# Side-chain swaps in a minibinder against a cupin domain-containing protein

The target was a cupin domain-containing protein from unclassified Alphaproteobacteria.

Target sequence: MKGVKDSSGLYEVERRAYHAARPGFRIAELQISPTQKVPWHYHTNVHDTFYVVTGAIRIFLQGPKEEVRLTAGQTYSVPPKRPHLVTNAGDASAVFLVLQGIGEYDFVPLADARTGERGRKNSDVKKSL

Starting binder sequence: MSEKEKERILKILQQIFKYLEKQGNKDWIDALIEIVEKYKKKYGADEEFDKLLEKLREKKKEQ

Predicted structure:
Amino acid sequence: MKGVKDSSGLYEVERRAYHAARPGFRIAELQISPTQKVPWHYHTNVHDTFYVVTGAIRIFLQGPKEEVRLTAGQTYSVPPKRPHLVTNAGDASAVFLVLQGIGEYDFVPLADARTGERGRKNSDVKKSL
Amino acid sequence: MSEKEKERILKILQQIFKYLEKQGNKDWIDALIEIVEKYKKKYGADEEFDKLLEKLREKKKEQ
């Protein structure tokens, strides 16, 4: 088991709340600024379902590579073991829910997420992501 | 103060239910019932909580 059970110390958000957090499922509400992100990670057992409340987010995924933009009321589900990164897609704070389950929660950061974006260096990634 | 927070929570729960109903996803039904019951206990009786519970329990019977 390589993940952690509590991801709250691994990245910064403007606000975090839990509508549910019990064995087998979590519903988190996150508010992120235009420059904050949930770094590259995956979950071993749970699906992540994103639901945007306010603003816009962009989800970058691997296995296969995909980029998804969501605005208020839109959703996207990420299966277990699929790496993804969540960023703000606008210039105002974004509020979204993450429905995480059913299964044992963990947060498995990718090595590239912890050491920077080595594979993105040549793509001229904007500093304001 | 708690009435404003109750209204925000109700709107969020209604949107989650609408999404899951549209998807036909039944894995979350028991979890949502627990959440709505938790917030009903916290904020007291409100017909909107009862409407959500009725809809969720109907969906549970379809499992």

All structures and effects on binding described here were computed, and none was measured.

## Trial 1

With p.Ile9Arg/p.Leu32Phe/p.Ile35Val, predicted affinity was essentially unchanged, and the starting sequence remained the working design. In the binder's second helix, Phe32 reached target Ile27, but the shorter Val35 only grazed target Ala20, against which isoleucine had rested. These effects may have cancelled. In the first helix, Arg9 stayed as peripheral as its predecessor.

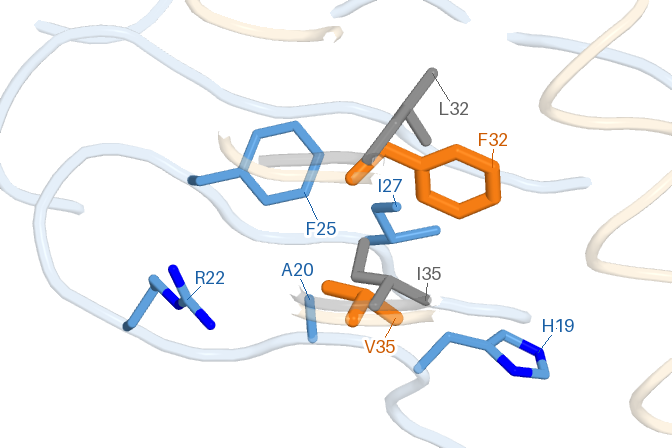
The p.Ile35Val/p.Leu32Phe swaps near target His19, Ala20 and Ile27, with old side chains gray, new ones orange and target residues blue. Throughout, dashed lines are the polar contacts of just the one model drawn; the discussion ignores those that don't recur across predictions.

## Trial 2

The p.Trp28His/p.Glu34Gln/p.Ile35Phe variant came out behind in the prediction and was dropped. It could not be placed reliably on the target. The binder's Trp28 had covered target Phe25, Ile27, Leu99, Gln100 and Gly101, a largely nonpolar patch probably ill suited to a smaller, more polar histidine. Gln34 also lacked the charge that had paired with target Arg22.

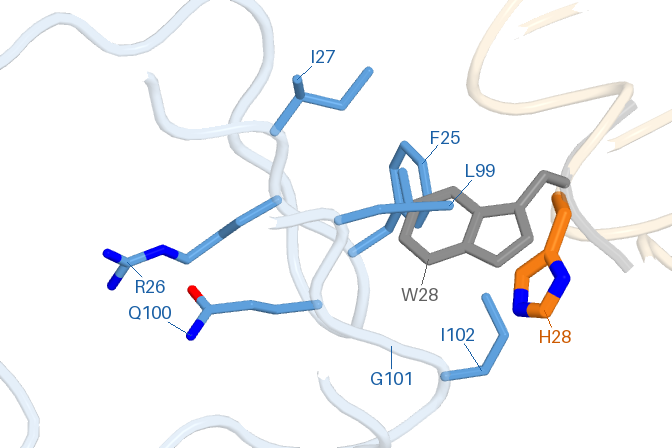
The p.Trp28His swap beside target Phe25, Ile27 and Leu99.

## Trial 3

A large predicted gain followed p.Lys18Leu/p.Tyr19Phe/p.Asp27Glu/p.Ala31Leu, which became the working design. The binder's Phe19 kept the tyrosine's contacts with target Thr49, Tyr51 and Thr75 and added Leu97 and Leu99, suggesting that a ring without a hydroxyl settled better against this sheet. Leu31 offered target Phe25 more hydrocarbon than alanine had, while Leu18 brushed target Tyr51 and Glu27 made no lasting contact. No swap could be credited alone.

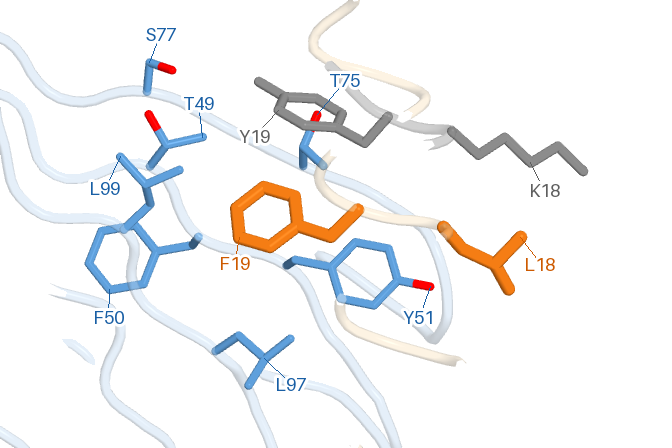
The p.Tyr19Phe/p.Lys18Leu swaps near target Thr49, Tyr51, Leu97 and Leu99.

## Trial 4

Predicted affinity fell sharply with p.Phe19Asn/p.Leu31Lys/p.Tyr39Arg, and the variant, which had no dependable pose, was rejected. Polar or charged groups replaced the binder's ring on target Tyr51 and its leucine on target Phe25, probably making both sites costly to bury. The tyrosine that had hydrogen-bonded to target His19 was also gone.

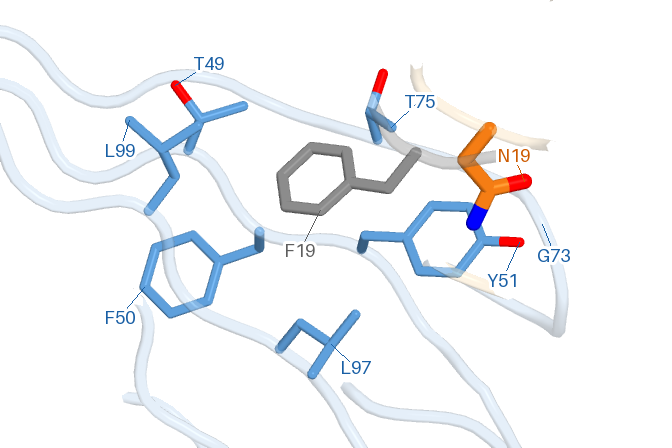
The p.Phe19Asn swap, laid onto the earlier pose, near target Thr49, Tyr51 and Leu97.

## Trial 5

By the score, p.Gln15Met/p.Phe19Tyr/p.Trp28Tyr was far inferior, so the working design stood. The binder's Tyr19 formed a hydrogen bond with target Thr49 but left Tyr51, Thr75 and Leu97. Met15 lay against target Tyr51 without glutamine's hydrogen bond, and Tyr28 held neither of tryptophan's partners, target Phe25 and Leu99. One new polar bond apparently could not repay so much lost packing.

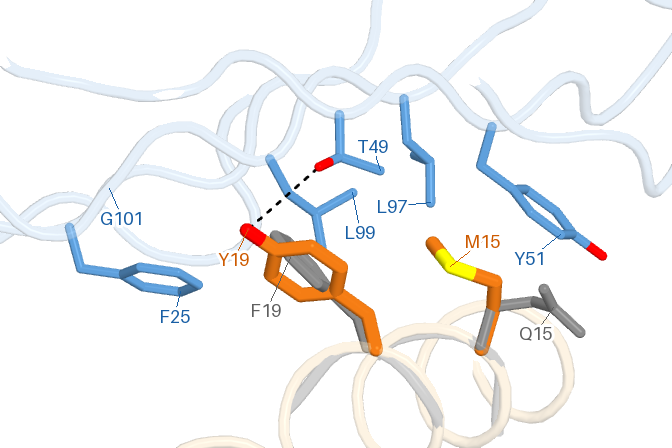
The p.Phe19Tyr/p.Gln15Met swaps near target Thr49 and Tyr51, with the old binder laid onto the new pose.

## Trial 6

The swaps p.Ile12Gln/p.Phe19Met/p.Leu20Asn/p.Glu34Asp brought a large predicted loss and were discarded. No convincing complex emerged. The binder's Ile12 had nestled among target His19, Glu29, Val53 and Leu97, where a polar amide plausibly fitted poorly beside the aliphatic side chains. The loss of the flat ring at binder position 19 may have compounded this.

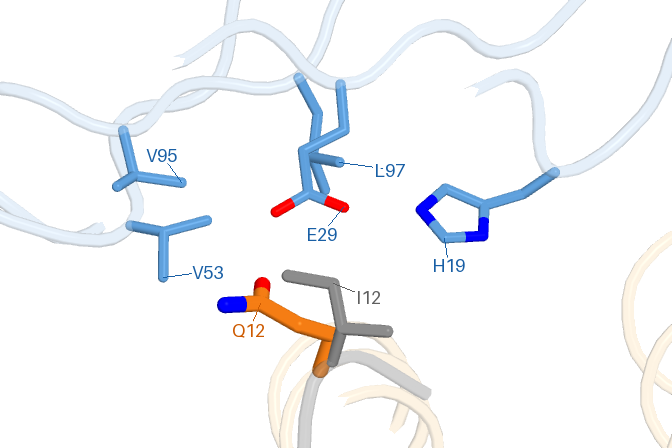
The p.Ile12Gln swap, laid onto the earlier pose, near target Glu29, Val53 and Leu97.

## Trial 7

The p.Arg8Leu/p.Lys22Arg/p.Glu34Leu variant finished far behind in the prediction and was set aside. Its position on the target was uncertain. Leucine could sustain neither the salt bridge from binder Arg8 to target Glu29 nor that from binder Glu34 to target Arg22. Those losses probably outweighed any relief from removing a positive charge beside target Arg15.

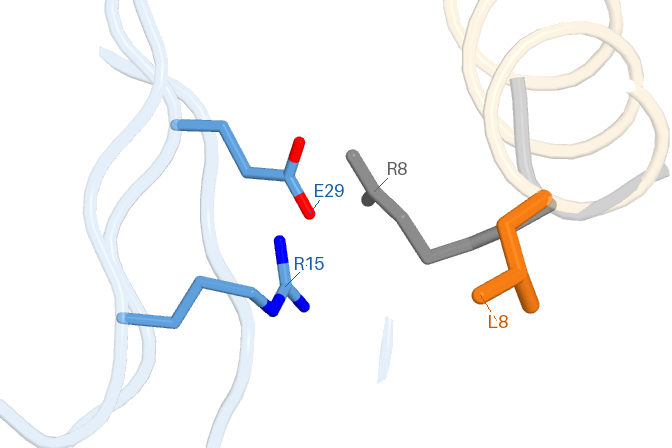
The p.Arg8Leu swap, laid onto the earlier pose, beside target Arg15 and Glu29.

## Trial 8

For p.Gln14Arg/p.Trp28Phe/p.Leu31Val/p.Glu34Asp, predicted affinity fell, and nothing was carried forward. The binder's Val31 still met target Phe25, Asp34 still paired with target Arg22, and position 14 stayed off the interface. The clearest change was that Phe28 lost tryptophan's hold on target Phe25 and Leu99, suggesting that a single ring was too small to span them.

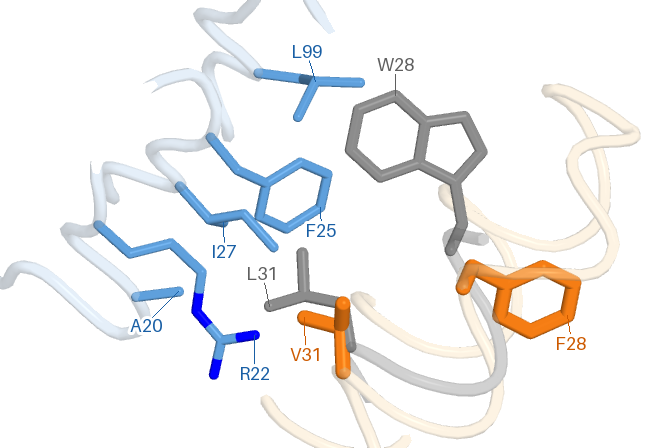
The p.Leu31Val/p.Trp28Phe swaps near target Phe25, Ile27 and Leu99.

## Trial 9

The combination p.Ile12Tyr/p.Phe19Met/p.Ile35Trp proved much inferior by the score and was not kept. The binder's Met19 retained target Thr49 and Thr75 but not Tyr51, Leu97 or Leu99, and Tyr12 lost target His19 and Leu97. Trp35 reached target Ile27 at the expense of Ala20. Hydrophobicity alone seemed insufficient when the shapes changed.

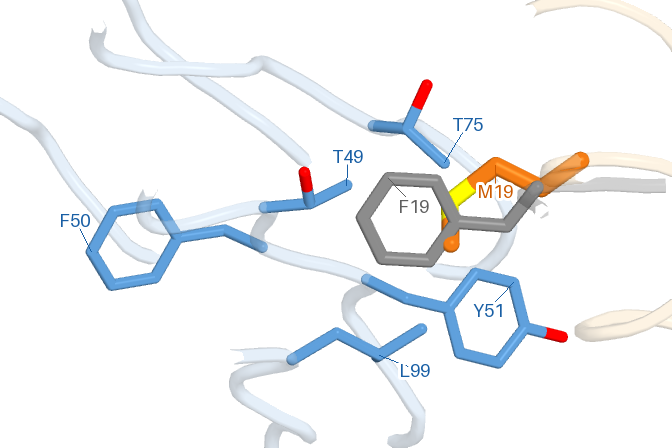
The p.Phe19Met swap near target Thr49, Tyr51 and Thr75, with the old binder laid onto the new pose.

## Trial 10

Under p.Ile12Leu/p.Leu18Trp/p.Phe19Asn/p.Lys22Ser, predicted affinity dropped steeply, leaving the working design in place. Without a trustworthy pose, only the old contacts offered clues. Asparagine again removed the binder's ring at position 19, and Ser22 was probably too short to copy lysine's hydrogen bond to the backbone of target Gly73.

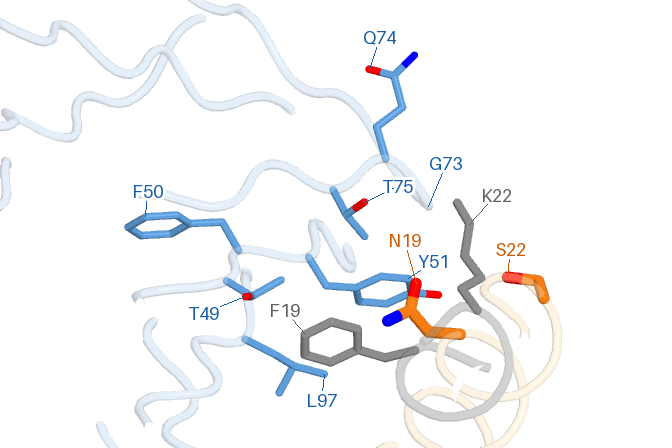
The p.Phe19Asn/p.Lys22Ser swaps, laid onto the earlier pose, near target Tyr51, Gly73 and Thr75.

## Trial 11

A heavy predicted loss accompanied p.Ile9Tyr/p.Phe19Tyr/p.Ile35Ser, and the swaps were abandoned. The variant found no well-defined placement. Serine put a polar group where binder Ile35 had lain against target His19 and Ala20, and Tyr19 returned a hydroxyl to the site by target Leu97 and Leu99. Either could have hindered burial, although tyrosine had been accommodated in the starting design.

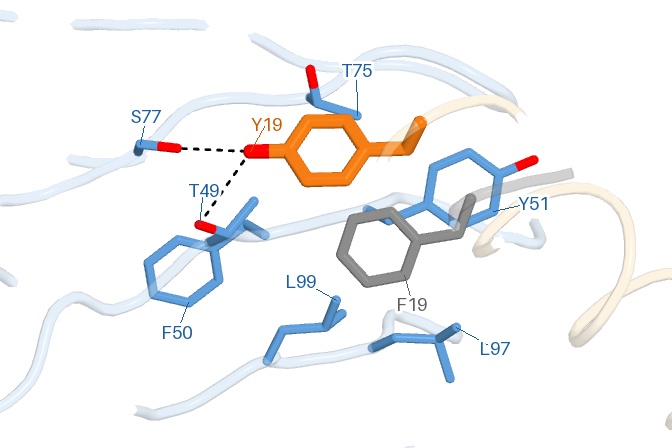
The p.Phe19Tyr swap near target Thr49, Tyr51, Leu97 and Leu99.

## Trial 12

With p.Ile16Leu/p.Leu32Val/p.Ile35Ala, predicted affinity rose markedly, and the variant became the working design. The binder's Leu16 kept target Leu97 and exchanged His19 for the nonpolar Ile27, which Val32 also skimmed. Ala35 still touched target His19. Elsewhere, binder Glu27 met target Phe25 and Trp28 added target Arg26 and Gln100, although Phe19 lost target Leu97 and Lys22 its bond to target Gly73. The smaller residues at 32 and 35 may have let the second helix sit closer, but neither was tested alone.

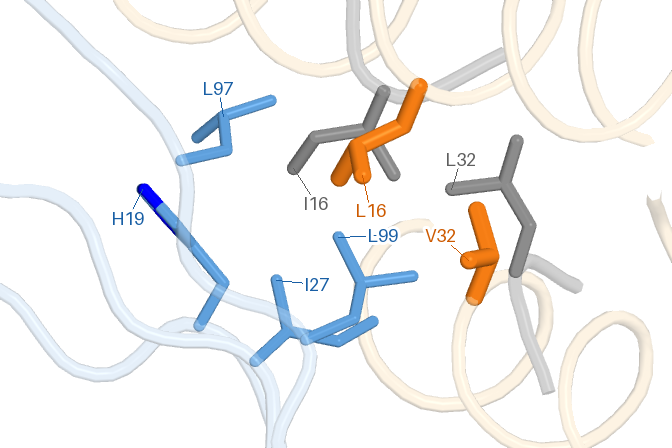
The p.Ile16Leu/p.Leu32Val swaps near target His19, Ile27 and Leu97.

## Trial 13

The prediction put p.Arg8Gln/p.Leu16Met/p.Phe19Thr/p.Asp30Glu far behind, and the variant was rejected. Its binding mode was unresolved. The binder's Gln8 could not form a salt bridge with target Glu29, and Thr19 was presumably too small to cover target Thr49, Tyr51 and Thr75. Flexible methionine also replaced the leucine seated on target Ile27 and Leu97.

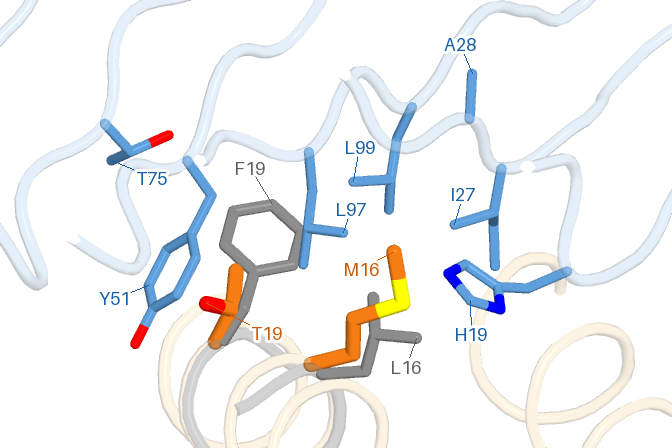
The p.Phe19Thr/p.Leu16Met swaps, laid onto the earlier pose, near target Ile27, Tyr51 and Leu97.

## Trial 14

The p.Ile9Leu/p.Glu27Asp/p.Ala35Arg variant was inferior by the score and went no further. The binder's Arg35 added a hydrogen bond to the backbone of target His19, while Leu9 and Asp27 preserved the old contacts. However, binder Leu31 lost target Ala21 and Arg26, and Ile12 lost target Val53. The long arginine may have shifted the helix, though gains at binder Phe19 and Leu20 left the explanation incomplete.

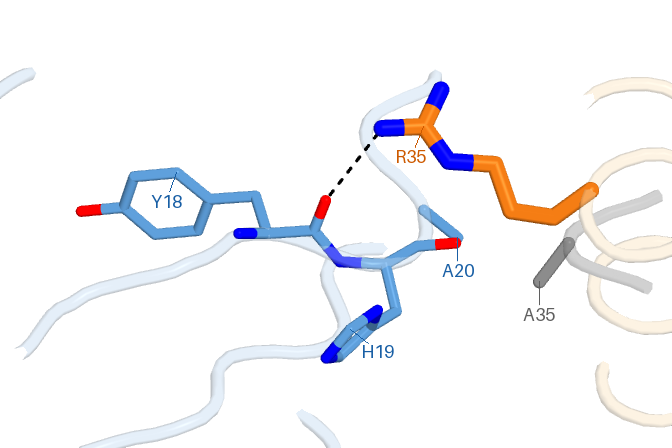
The p.Ala35Arg swap beside target Tyr18, His19 and Ala20.

## Trial 15

A predicted gain made p.Gln15Asn/p.Asn25Met/p.Glu34Asp the new working design. The binder's Asn15 gave up glutamine's hydrogen bond to target Tyr51 and its contact with Val53. Met25, in the binder's loop, lightly touched target Thr49 and Leu99, and Asp34 kept the salt bridge to target Arg22. Binder Leu16, Glu27 and Trp28 gained target Leu99, Ile102 and Gly101, respectively, while Arg8 and Ile12 lost some packing. The swapped residues' own contacts hardly explained the result, which may have reflected a small repositioning.

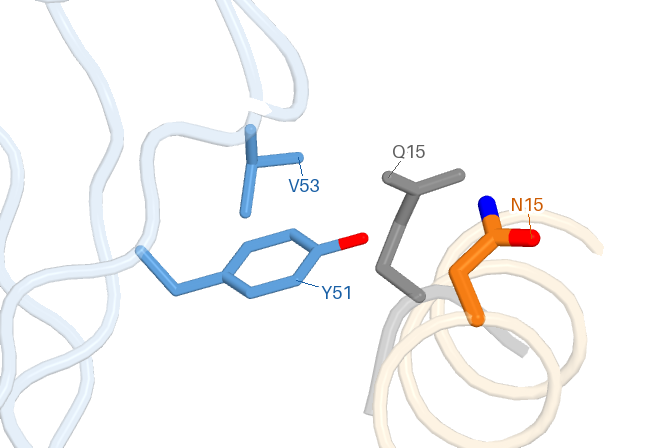
The p.Gln15Asn swap beside target Tyr51 and Val53.

## Trial 16

Predicted affinity fell a long way with p.Glu27Ile/p.Leu31Ile/p.Ala35Leu, so the working design was retained. The binder's Leu31 had touched target Ala20, Ala21, Arg22, Phe25, Arg26 and Ile27, whereas isoleucine, branching closer to the backbone, kept only Arg22 and Phe25. The larger Leu35 took over target Ala20 and Ala21, perhaps propping the helix away. Binder Ile27 also lost glutamate's contact with target Ile102.

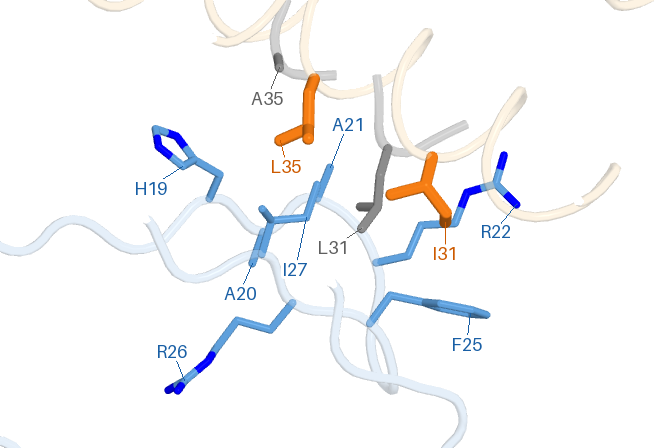
The p.Leu31Ile/p.Ala35Leu swaps near target Ala20, Ala21, Arg22 and Phe25.

## Trial 17

The swaps p.Ile12Pro/p.Glu27Val/p.Leu31Phe/p.Val32Leu produced a large predicted loss and were not adopted. No reliable pose was obtained. Proline, which lacks a backbone amide hydrogen, probably disturbed the binder's first helix where Ile12 had met target Val53 and Leu97. Phe31 may also have been too bulky for leucine's niche between target Ala20 and Phe25.

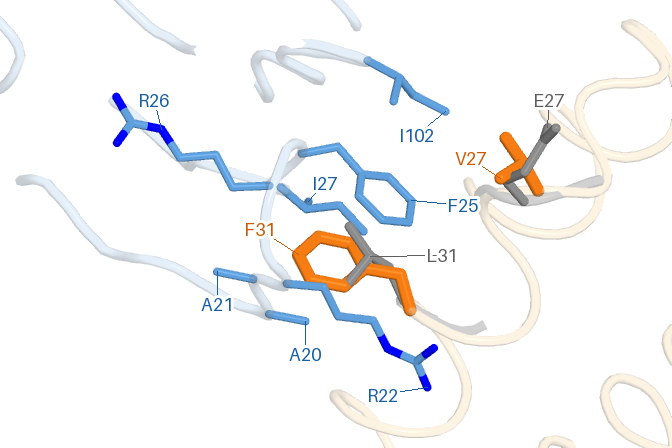
The p.Leu31Phe/p.Glu27Val swaps, laid onto the earlier pose, near target Ala20, Phe25 and Ile102.

## Trial 18

The p.Asn15Thr/p.Asp30Leu/p.Leu31Arg variant came out far behind in the prediction and was discarded. The binder's Thr15 rested on target Tyr51, but Leu30 lost aspartate's salt bridge to target Arg22. Arg31 left most of leucine's niche, touching only target Phe25 and Ile102. Removing an acid and adding a base beside target Arg22 probably also made the local charge less favorable.

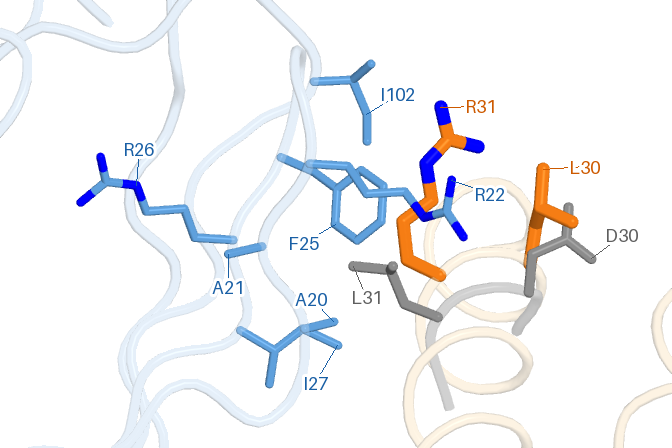
The p.Leu31Arg/p.Asp30Leu swaps near target Arg22, Phe25 and Ile102.

## The final design and the target's preferences

The best design was that of trial 15, which also carried the swaps from trials 3 and 12. It was far superior to the start by the score, and its interface was predicted with confidence.

Final binder sequence: MSEKEKERILKILQNLFLFLEKQGMKEWIDLVIDAVEKYKKKYGADEEFDKLLEKLREKKKEQ

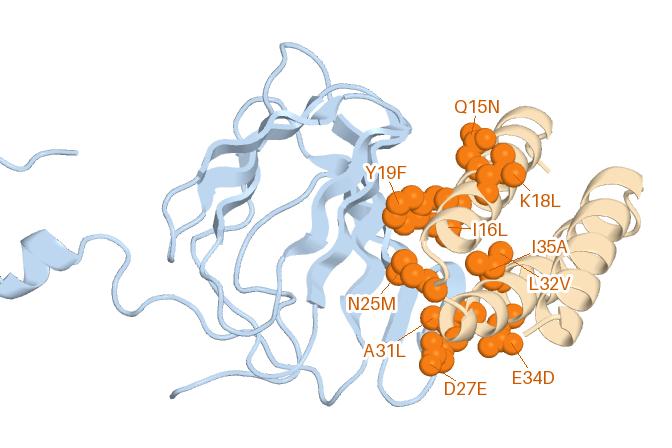
The whole final complex, with the target pale blue, the binder pale orange and side chains that differ from the start as orange spheres.

Because swaps always came in groups, preferences at single positions remained inferences. On the binder's first helix, the predictions favored branched aliphatic residues, Ile12 and Leu16, over target Val53, Ile27, Leu97 and Leu99, and an unsubstituted aromatic ring, Phe19, against target Thr49, Tyr51 and Thr75. On the second helix, they favored the broad Trp28 across target Phe25, Leu99 and Gly101, Leu31 between target Ala20 and Phe25, and a small nonpolar Ala35 by target His19.

Around this core, the predictions favored complementary charges, with binder Arg8 facing target Glu29, and Asp30 and Asp34 facing target Arg22. Binder Glu27 lay against target Phe25 and Ile102, Lys38 hydrogen-bonded to the backbone of target Tyr18 and His19, and Tyr39 bonded to His19.

The predictions argued against polar replacements at binder positions 12 and 19, smaller rings at 28, anything tried in place of Leu31, long side chains in place of Ala35, and removal of the salt bridges. Overall, they favored closely fitted nonpolar side chains over extra hydrogen bonds gained at the cost of packing.